The binder covers a patch of the twitching motility protein PilT from Bacillota where helices, a strand and loops meet. Hydrophobic side chains, including phenylalanine, leucine and methionine, share this surface with several acidic ones.

Target sequence: MIKLVCGKKGTGKTKRLIKMANESAKESLGDIVFIDSDVKYMLDLNHKIRYINAMEFEVKGIEMFHGFLCGLIAEDYDIEKIYIDAVYKIVDIDLSLLPEYIQRLESLANKFKIDFILSLNIEEKDIPESIRKYVI

Starting design, a 66-residue minibinder: MAEFKRKQEELFKAVAPNARNGFAFRAYLKGLLILLDEGIITKEELEESFNIVVDRTIEEYRRRNQ

Predicted complex (target, then binder):
């Protein structure tokens, strides 16, 4: 399953993602991963959550980040949910390519029964229509 | 390739700032190998990416430990 949290920077998206991740960690039987591009939120996360700072790795761009997600799944078969804060900073793609990228993530999600929850520093009105159905 | 992978994973573990980073480093390397196997990157691109991450990790370790 794919879920998108949209809005301009400073609209509480990261806090909402952290709250969702912490609630999932309390209720989940599987592993929860939180991927961030900034280390300042690590202390706000439940200690059970696998925290990853994407800036420590060469995971910029669609292909490298996709490979990284595949690597996470290969390393931990018990992953249930992956939260990705500010995904647009990591993949750095043109907005017109975002639907194709979301489709690739949905394929992974369906194959491995993983939920992806992404934040975007983009208002919902500016998101391509085809993927607005994933906005929560 | 298997021996190279093991040796580099051991290096990452030795220089990583804490045990939490070990999972991420192993996932990163597996990701590079997956991309290589799928033909998305070359061996040279894998080595370049890995070496950058290793150098960055060593610099950070030295900075923290003076």
């Amino acid at each position: 399953m794919i879920k998108l949290v949209c809005g301009k920077k400073g609209t509480g998206k990261t806090k909402r993602l952290i709250k969702m991740a912490n609630e999932s960690a309390k209720e989940s039987l599987g592993d929860i991963v939180f991927i961030d591009s900034d280390v300042k939120y690590m202390l706000d996360l439940n200690h059970k959550i696998r925290y990853i700072n994407a800036m420590e790795f060469e995971v910029k761009g669609i292909e490298m980040f996709h490979g990284f997600l595949c690597g996470l799944i290969a390393e931990d078969y018990d992953i249930e949910k992956i939260y990705i804060d500010a995904v647009y900073k990591i993949v750095d793609i043109d907005l017109s390519l975002l639907p194709e990228y979301i489709q690739r993530l949905e394929s992974l999600a369906n194959k491995f029964k993983i939920d992806f929850i992404l934040s975007l520093n983009i208002e919902e009105k500016d998101i391509p229509e085809s993927i607005r159905k994933y906005v929560i | 390739m298997a021996e190279f992978k093991r040796k580099q994973e051991e290096l990452f573990k030795a220089v990583a700032p804490n045990a939490r980073n070990g999972f991420a480093f192993r996932a990163y390397l597996k990701g590079l190998l997956i991309l290589l196997d799928e033909g998305i990157i070359t061996k040279e691109e894998l080595e370049e990416s890995f070496n950058i991450v290793v150098d960055r990790t060593i610099e950070e370790y030295r900075r923290r430990n003076q």

The binder meets the target mainly through its second and third helices. All structures and binding outcomes here are computed predictions, not laboratory measurements. Each trial makes replacements in the current lead, the best design so far, which at first is the starting design. Replacements always refer to the binder, and target residues are identified as such.

Trial 1. In binder helix 2, Phe23 rests against target Arg50, Ile52, Leu72, Glu75 and Asp76, and Tyr28 against target Phe57, Glu58, Val59 and Phe68. Is Phe23Ala + Tyr28Asn a predicted improvement or a regression?

Result: A large predicted regression, with no reliable placement of the binder. Losing both rings probably strips away much hydrophobic contact, though their shares cannot be separated.

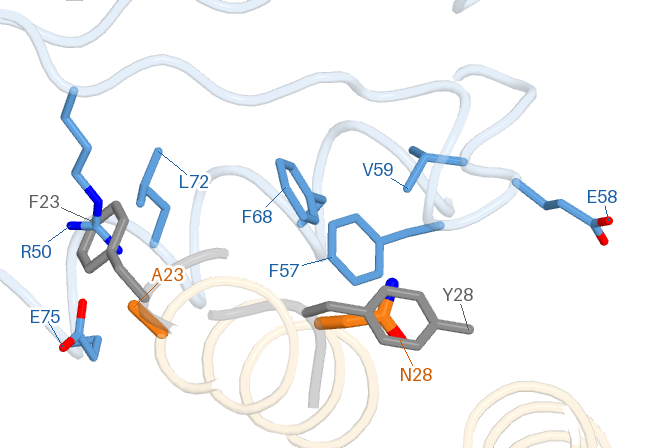
Phe23Ala + Tyr28Asn, with old side chains gray, new ones orange and target residues, including Phe57, Phe68 and Leu72, blue. These views use one predicted model apiece and draw its polar contacts as dashes; the discussion ignores those that don't recur across predictions.

Trial 2. Binder Tyr28 lies against target Phe57 and Phe68, while Arg56, in binder helix 3, forms a salt bridge with target Glu58 and a hydrogen bond to the target Met55 backbone. What would happen to binding with Tyr28Arg + Arg56Glu?

Result: It is predicted to weaken greatly, and the binder's position becomes uncertain. Charge beside hydrophobic rings and repulsion from target Glu58 are both plausible causes.

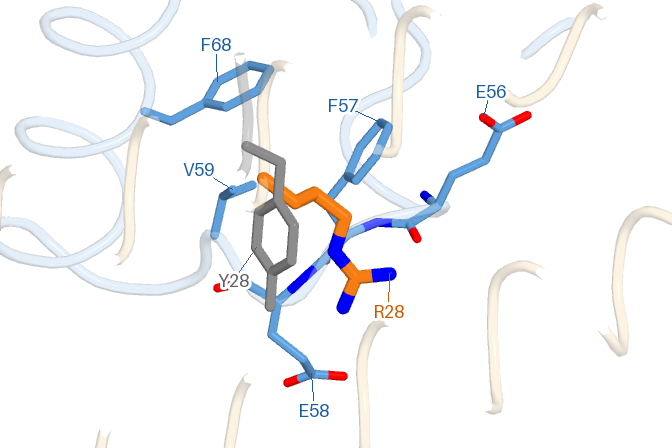
Tyr28Arg, laid onto the earlier design's pose, with target Phe57, Glu58 and Phe68.

Trial 3. Binder Phe23 contacts target Ile52 and Leu72, and one helical turn along, Arg26 forms a salt bridge with target Glu75. What is the verdict on Phe23Asp + Arg26Glu?

Result: Strongly detrimental in the prediction, with no dependable bound arrangement. The new acids would probably repel target Glu75 and Asp76.

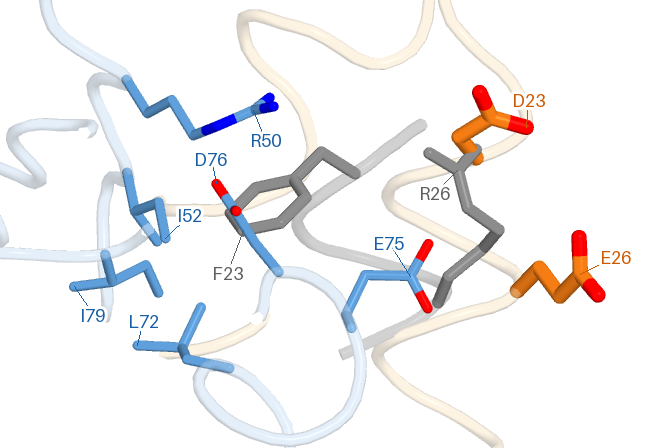
Phe23Asp + Arg26Glu, laid onto the earlier design's pose, with target Leu72, Glu75 and Asp76.

Trial 4. Gln8, in binder helix 1, has no consistent target contact, and Ser49, in helix 3, only grazes target Glu58 and Met64. Does Gln8Met + Ser49Asn give a better predicted binder than the current lead?

Result: Yes, a much better one, and it takes the lead. Binder Asn49 settles against target Glu58 and Met64. Binder Asn21 gains a hydrogen bond to target Glu56, while binder Phe25 eases off target Phe57. Asparagine's longer reach may explain the gain, but Met8 could contribute.

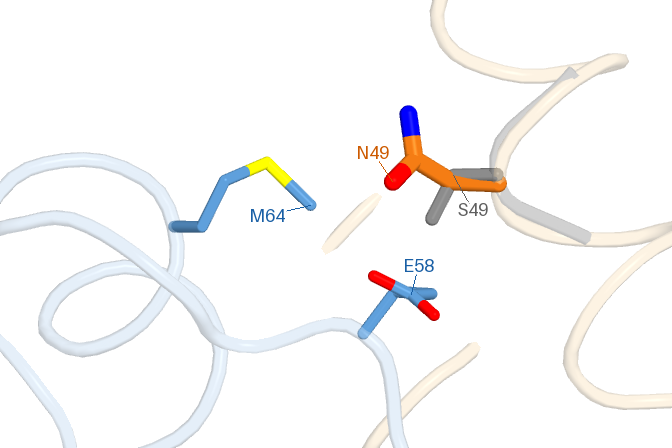
Ser49Asn with target Glu58 and Met64.

Trial 5. Neither Lys7, in binder helix 1, nor Glu47, in helix 3, keeps contact with the target. What is the expected effect of Lys7Glu + Glu47Lys?

Result: It is expected to enhance binding greatly, and both replacements are kept. Neither new residue engages the target. The hydrogen bond from binder Asn21 moves from target Glu56 to the target Tyr51 backbone, and binder Leu32 loosens from target Met64. Altered charge within the binder may matter, but the contacts do not clearly explain the gain.

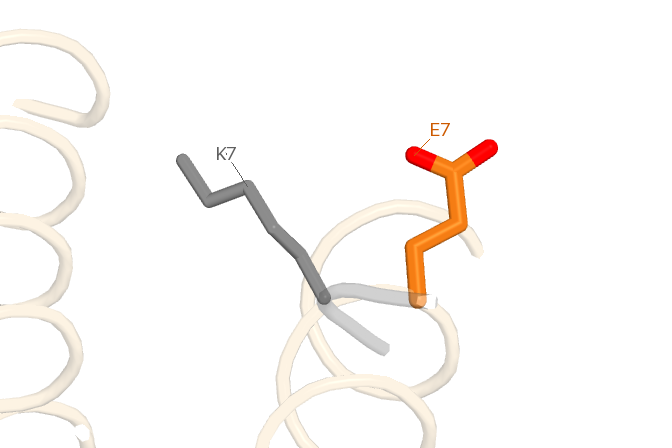
Lys7Glu, with the old binder laid onto the new pose and no target residue near enough to draw.

Trial 6. Asn21, in a binder loop, hydrogen-bonds to the target Tyr51 backbone, and Leu32, in binder helix 2, brushes target Met64. Is Asn21Asp + Leu32Met a step forward or back in predicted binding?

Result: A large step back. Binder Met32 and Asn49 now lean on target Met64, and Asn49 trades its packing against target Glu58 for a backbone hydrogen bond. However, binder Asp21 only skims target Tyr51, and binder Tyr28 loses its fit against target Glu58 and Val59. One likely factor is that aspartate's charged side chain cannot donate a hydrogen bond.

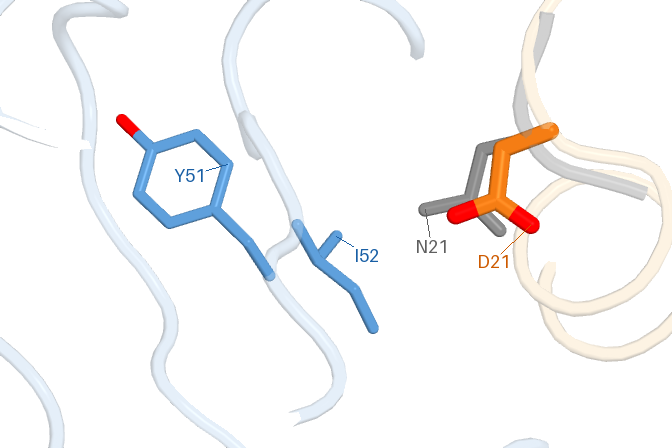
Asn21Asp with target Tyr51 and Ile52.

Trial 7. Binder Met8 has no lasting target contact, while Asn49 rests on target Glu58. Suppose Met8Gln + Asn49Ser is introduced: what happens to binding?

Result: It is predicted to weaken sharply. Binder Ser49 hardly reaches target Glu58 and Met64, and binder Phe25 returns to target Phe57. This undoes trial 4 and supports the value of that pair without separating its members.

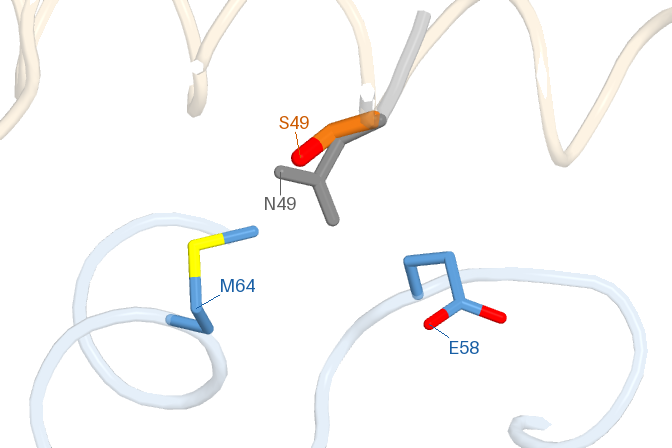
Asn49Ser with target Glu58 and Met64.

Trial 8. Binder Tyr28 contacts target Phe57, Glu58, Val59 and Phe68. Binder Arg56 pairs with target Glu58 and hydrogen-bonds to the target backbone at Met55 and Glu56. What is the verdict on Tyr28Phe + Arg56Leu?

Result: Predicted to be highly detrimental, leaving the binder without a trustworthy position. The ring survives, so the loss of arginine's polar contacts or of tyrosine's hydroxyl may be responsible.

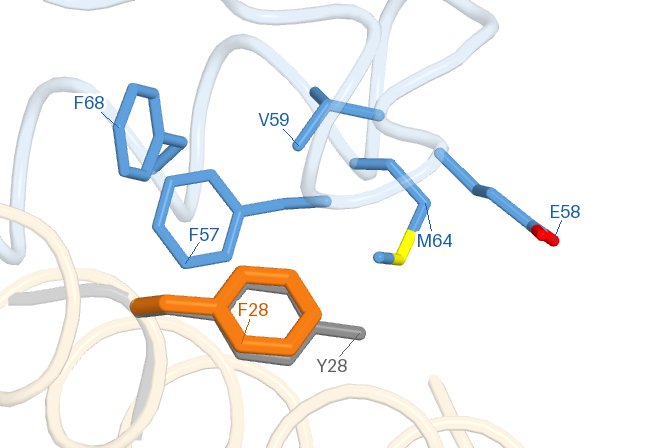
Tyr28Phe with target Phe57, Glu58, Val59 and Phe68.

Trial 9. Binder Phe23 sits against target Ile52 and Leu72, and binder Arg26 pairs with target Glu75. Is Phe23Leu + Arg26Lys predicted to bind better than the current lead?

Result: No, far more poorly, and no clear binding mode emerges. Hydrophobicity and positive charge are both preserved, which suggests that shape or reach matters at one or both sites.

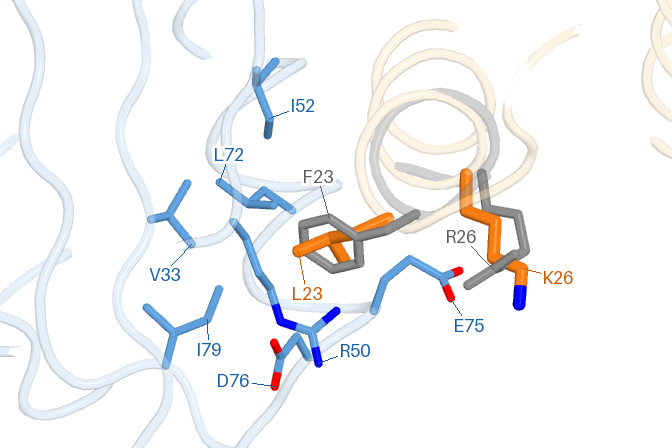
Phe23Leu + Arg26Lys with target Arg50, Ile52, Leu72 and Glu75.

Trial 10. In binder helix 2, Phe25 lightly touches target Phe57, and Gly31 just meets target Gly67, Phe68 and Gly71. What effect is expected from Phe25Val + Gly31Thr?

Result: Binding is expected to diminish greatly, and the complex cannot be modelled reliably. Glycines let helices approach closely, so a branched threonine may wedge them apart. Valine, a poor helix former, could also hurt.

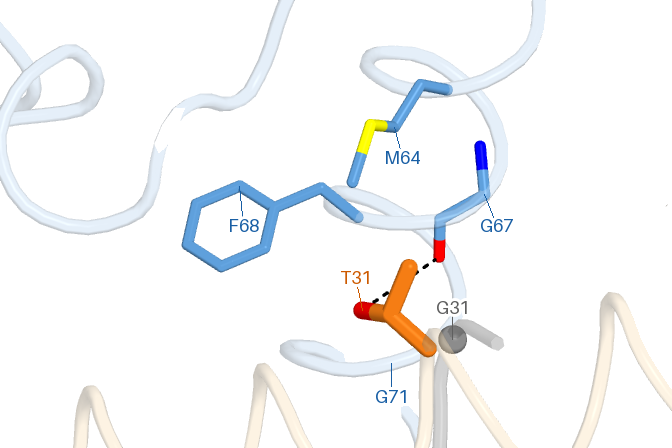
Gly31Thr with target Met64, Gly67, Phe68 and Gly71.

Trial 11. Lys30, in binder helix 2, lies along target Ala74 and forms a salt bridge with target Glu75. The binder's own Ile52, in helix 3, contacts target Glu58. Is Lys30Leu + Ile52Lys an improvement or a regression?

Result: A large predicted regression. Both new side chains keep their predecessors' packing, but the salt bridge disappears. Binder Arg20 gains a salt bridge with target Glu56, binder Asn21 switches from target Tyr51 to Glu56, and binder Phe25 regains target Phe57. These gains apparently cannot offset the losses.

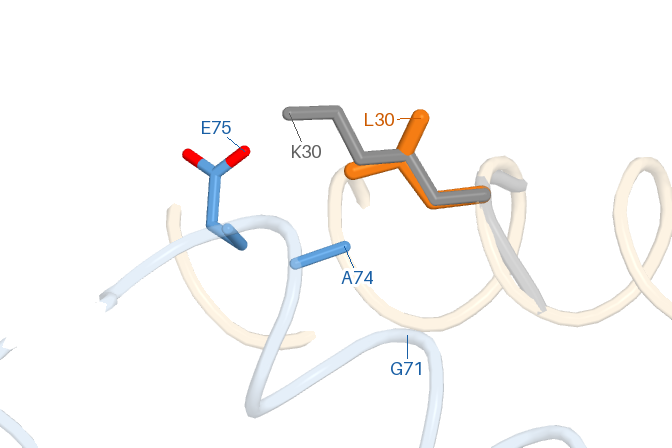
Lys30Leu with target Gly71, Ala74 and Glu75.

Trial 12. Leu35, in binder helix 2, fits against target Glu63, Met64 and Gly67, while binder Arg56 holds target Glu58 and the nearby backbone. What would Leu35Tyr + Arg56Val do to binding?

Result: Modelled binding weakens greatly, with no credible docked position. Tyrosine may crowd the target helix, and valine cannot supply arginine's polar contacts.

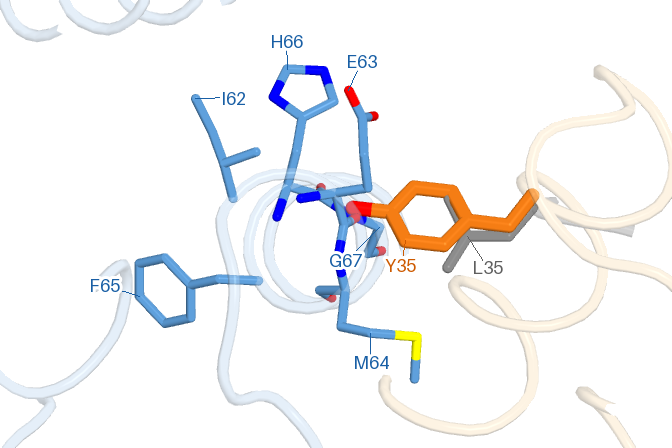
Leu35Tyr, laid onto the earlier design's pose, with target Glu63, Met64 and Gly67.

Trial 13. Phe12, in binder helix 1, and Val54, in helix 3, make no persistent target contact. What is the verdict on Phe12Met + Val54Ala?

Result: Beneficial in the prediction, and this becomes the current lead. Both new residues stay off the interface, but binder Leu32 regains target Met64, and binder Asn49 shifts there from target Glu58. Smaller side chains may let the helices settle differently, although the contacts leave the cause open.

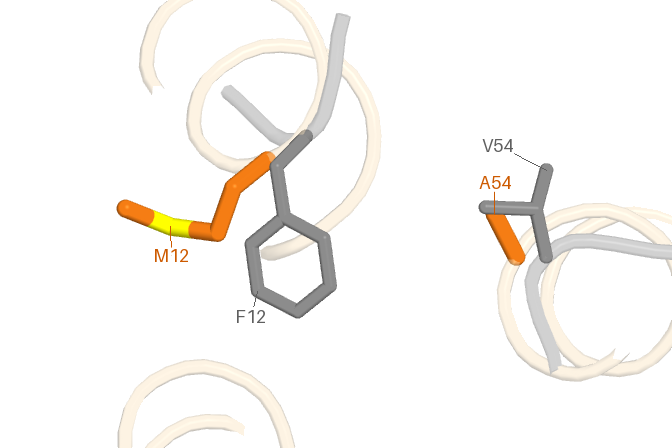
Phe12Met + Val54Ala, with no target residue near enough to draw.

Trial 14. Binder Lys30 and Arg56 form salt bridges with target Glu75 and Glu58, respectively. Does Lys30His + Arg56Tyr make a better predicted binder than the current lead?

Result: No, a much poorer one, whose placement is uncertain. Tyrosine is neutral and histidine mostly so, which probably costs both salt bridges.

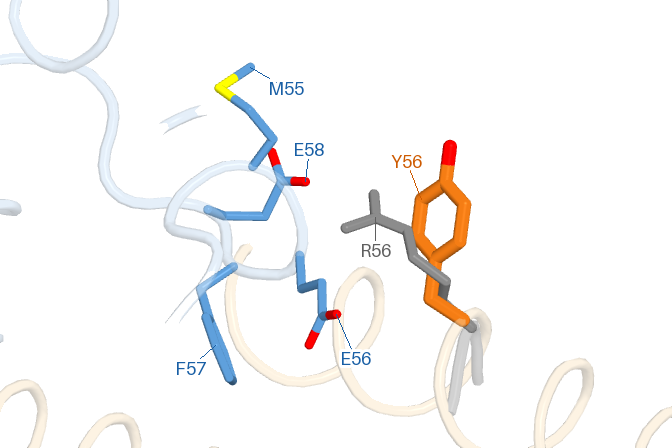
Arg56Tyr, laid onto the earlier design's pose, with target Met55, Glu56, Phe57 and Glu58.

Trial 15. Binder Phe23 contacts target Ile52 and Leu72, and its helix neighbor Ala24 nestles against target Ile52 and Phe57. What is the expected effect of Phe23Ile + Ala24Ser?

Result: Binding is expected to fall steeply, and no convincing complex appears. Branched isoleucine may fit poorly where a flat ring lies, while serine brings a hydroxyl into hydrophobic surroundings.

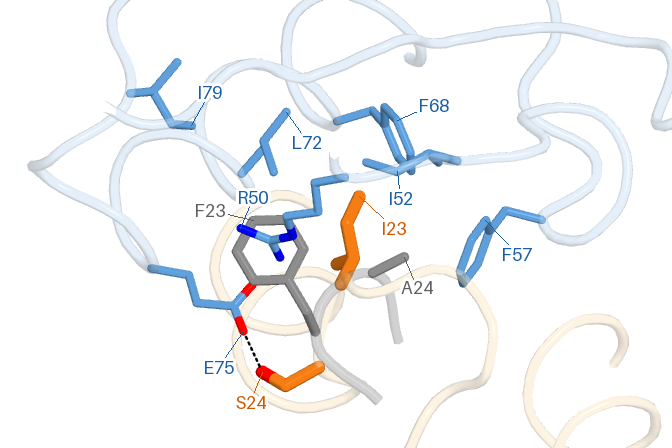
Phe23Ile + Ala24Ser with target Ile52, Phe57 and Leu72.

Trial 16. Binder Phe23 lies among target Arg50, Ile52 and Leu72, while binder Arg56 engages target Glu58 and the target Glu56 backbone. Does Phe23Leu + Arg56Tyr improve on the current lead or fall behind it?

Result: It is predicted to fall far behind, with no well-defined position on the target. Lost ring contact and a lost salt bridge are both plausible reasons, and neither replacement is tested alone.

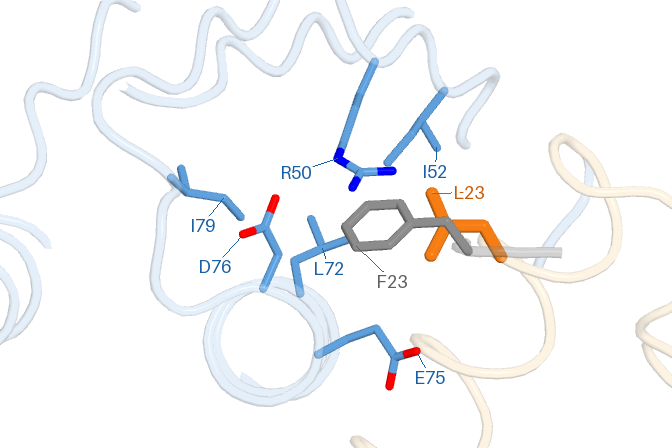
Phe23Leu, laid onto the earlier design's pose, with target Arg50, Ile52 and Leu72.

Trial 17. Binder Phe23 covers target Ile52 and Leu72, and binder Gly31 makes glancing contact with target Gly67 and Gly71. Suppose Phe23Gln + Gly31Tyr is introduced: how does binding respond?

Result: It is predicted to weaken greatly, and the bound arrangement is unresolved. Polar glutamine probably suits the hydrophobic patch poorly, and tyrosine is unlikely to fit between the helices.

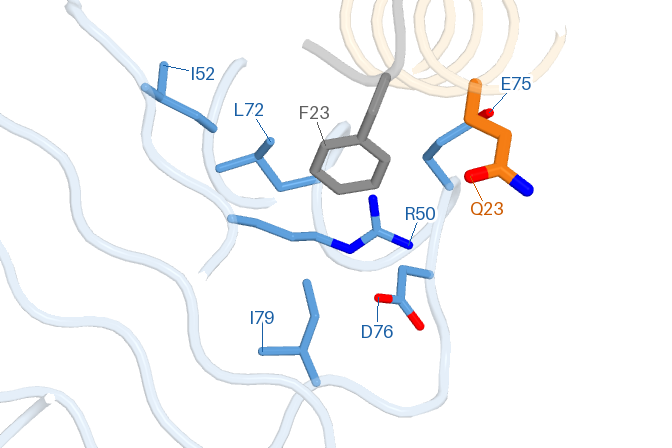
Phe23Gln, laid onto the earlier design's pose, with target Ile52, Leu72 and Glu75.

The best design overall comes from trial 13 and is predicted to bind far better than the start, with a confidently modelled interface. It carries Lys7Glu + Gln8Met + Phe12Met + Glu47Lys + Ser49Asn + Val54Ala.

Final sequence: MAEFKREMEELMKAVAPNARNGFAFRAYLKGLLILLDEGIITKEELKENFNIVADRTIEEYRRRNQ

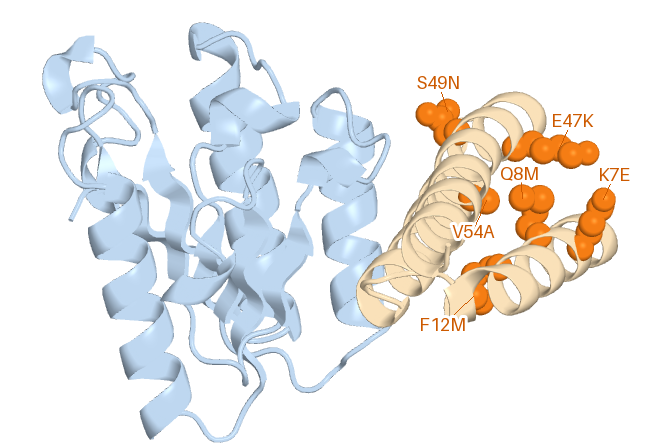
The whole final complex, with the target pale blue, the binder pale orange and side chains that differ from the start as orange spheres.

Because every trial pairs replacements, preferences at single positions are inferences. The predictions favor a binder whose second helix presents aromatic rings: Phe23 against target Ile52 and Leu72, and Tyr28 against target Phe57 and Phe68, with a hydrogen bond to the target Glu58 backbone. They favor keeping binder Ala24, Ala27 and Gly31 small, with hydrophobic Leu32, Ile34 and Leu35 along the target helix bearing Met64 and Cys70.

Around this center, they favor positive side chains facing the target's acids: binder Arg26 and Lys30 at target Glu75, and binder Arg56 at target Glu58. Asparagine appears to suit binder position 21, beside the target Tyr51 backbone, and binder position 49, beside target Met64. The predictions argue against removing the rings at binder positions 23 and 28, neutralizing or reversing those positive charges, or adding bulk at position 31. They favor preserving that center while adjusting the edge of the interface and positions away from it.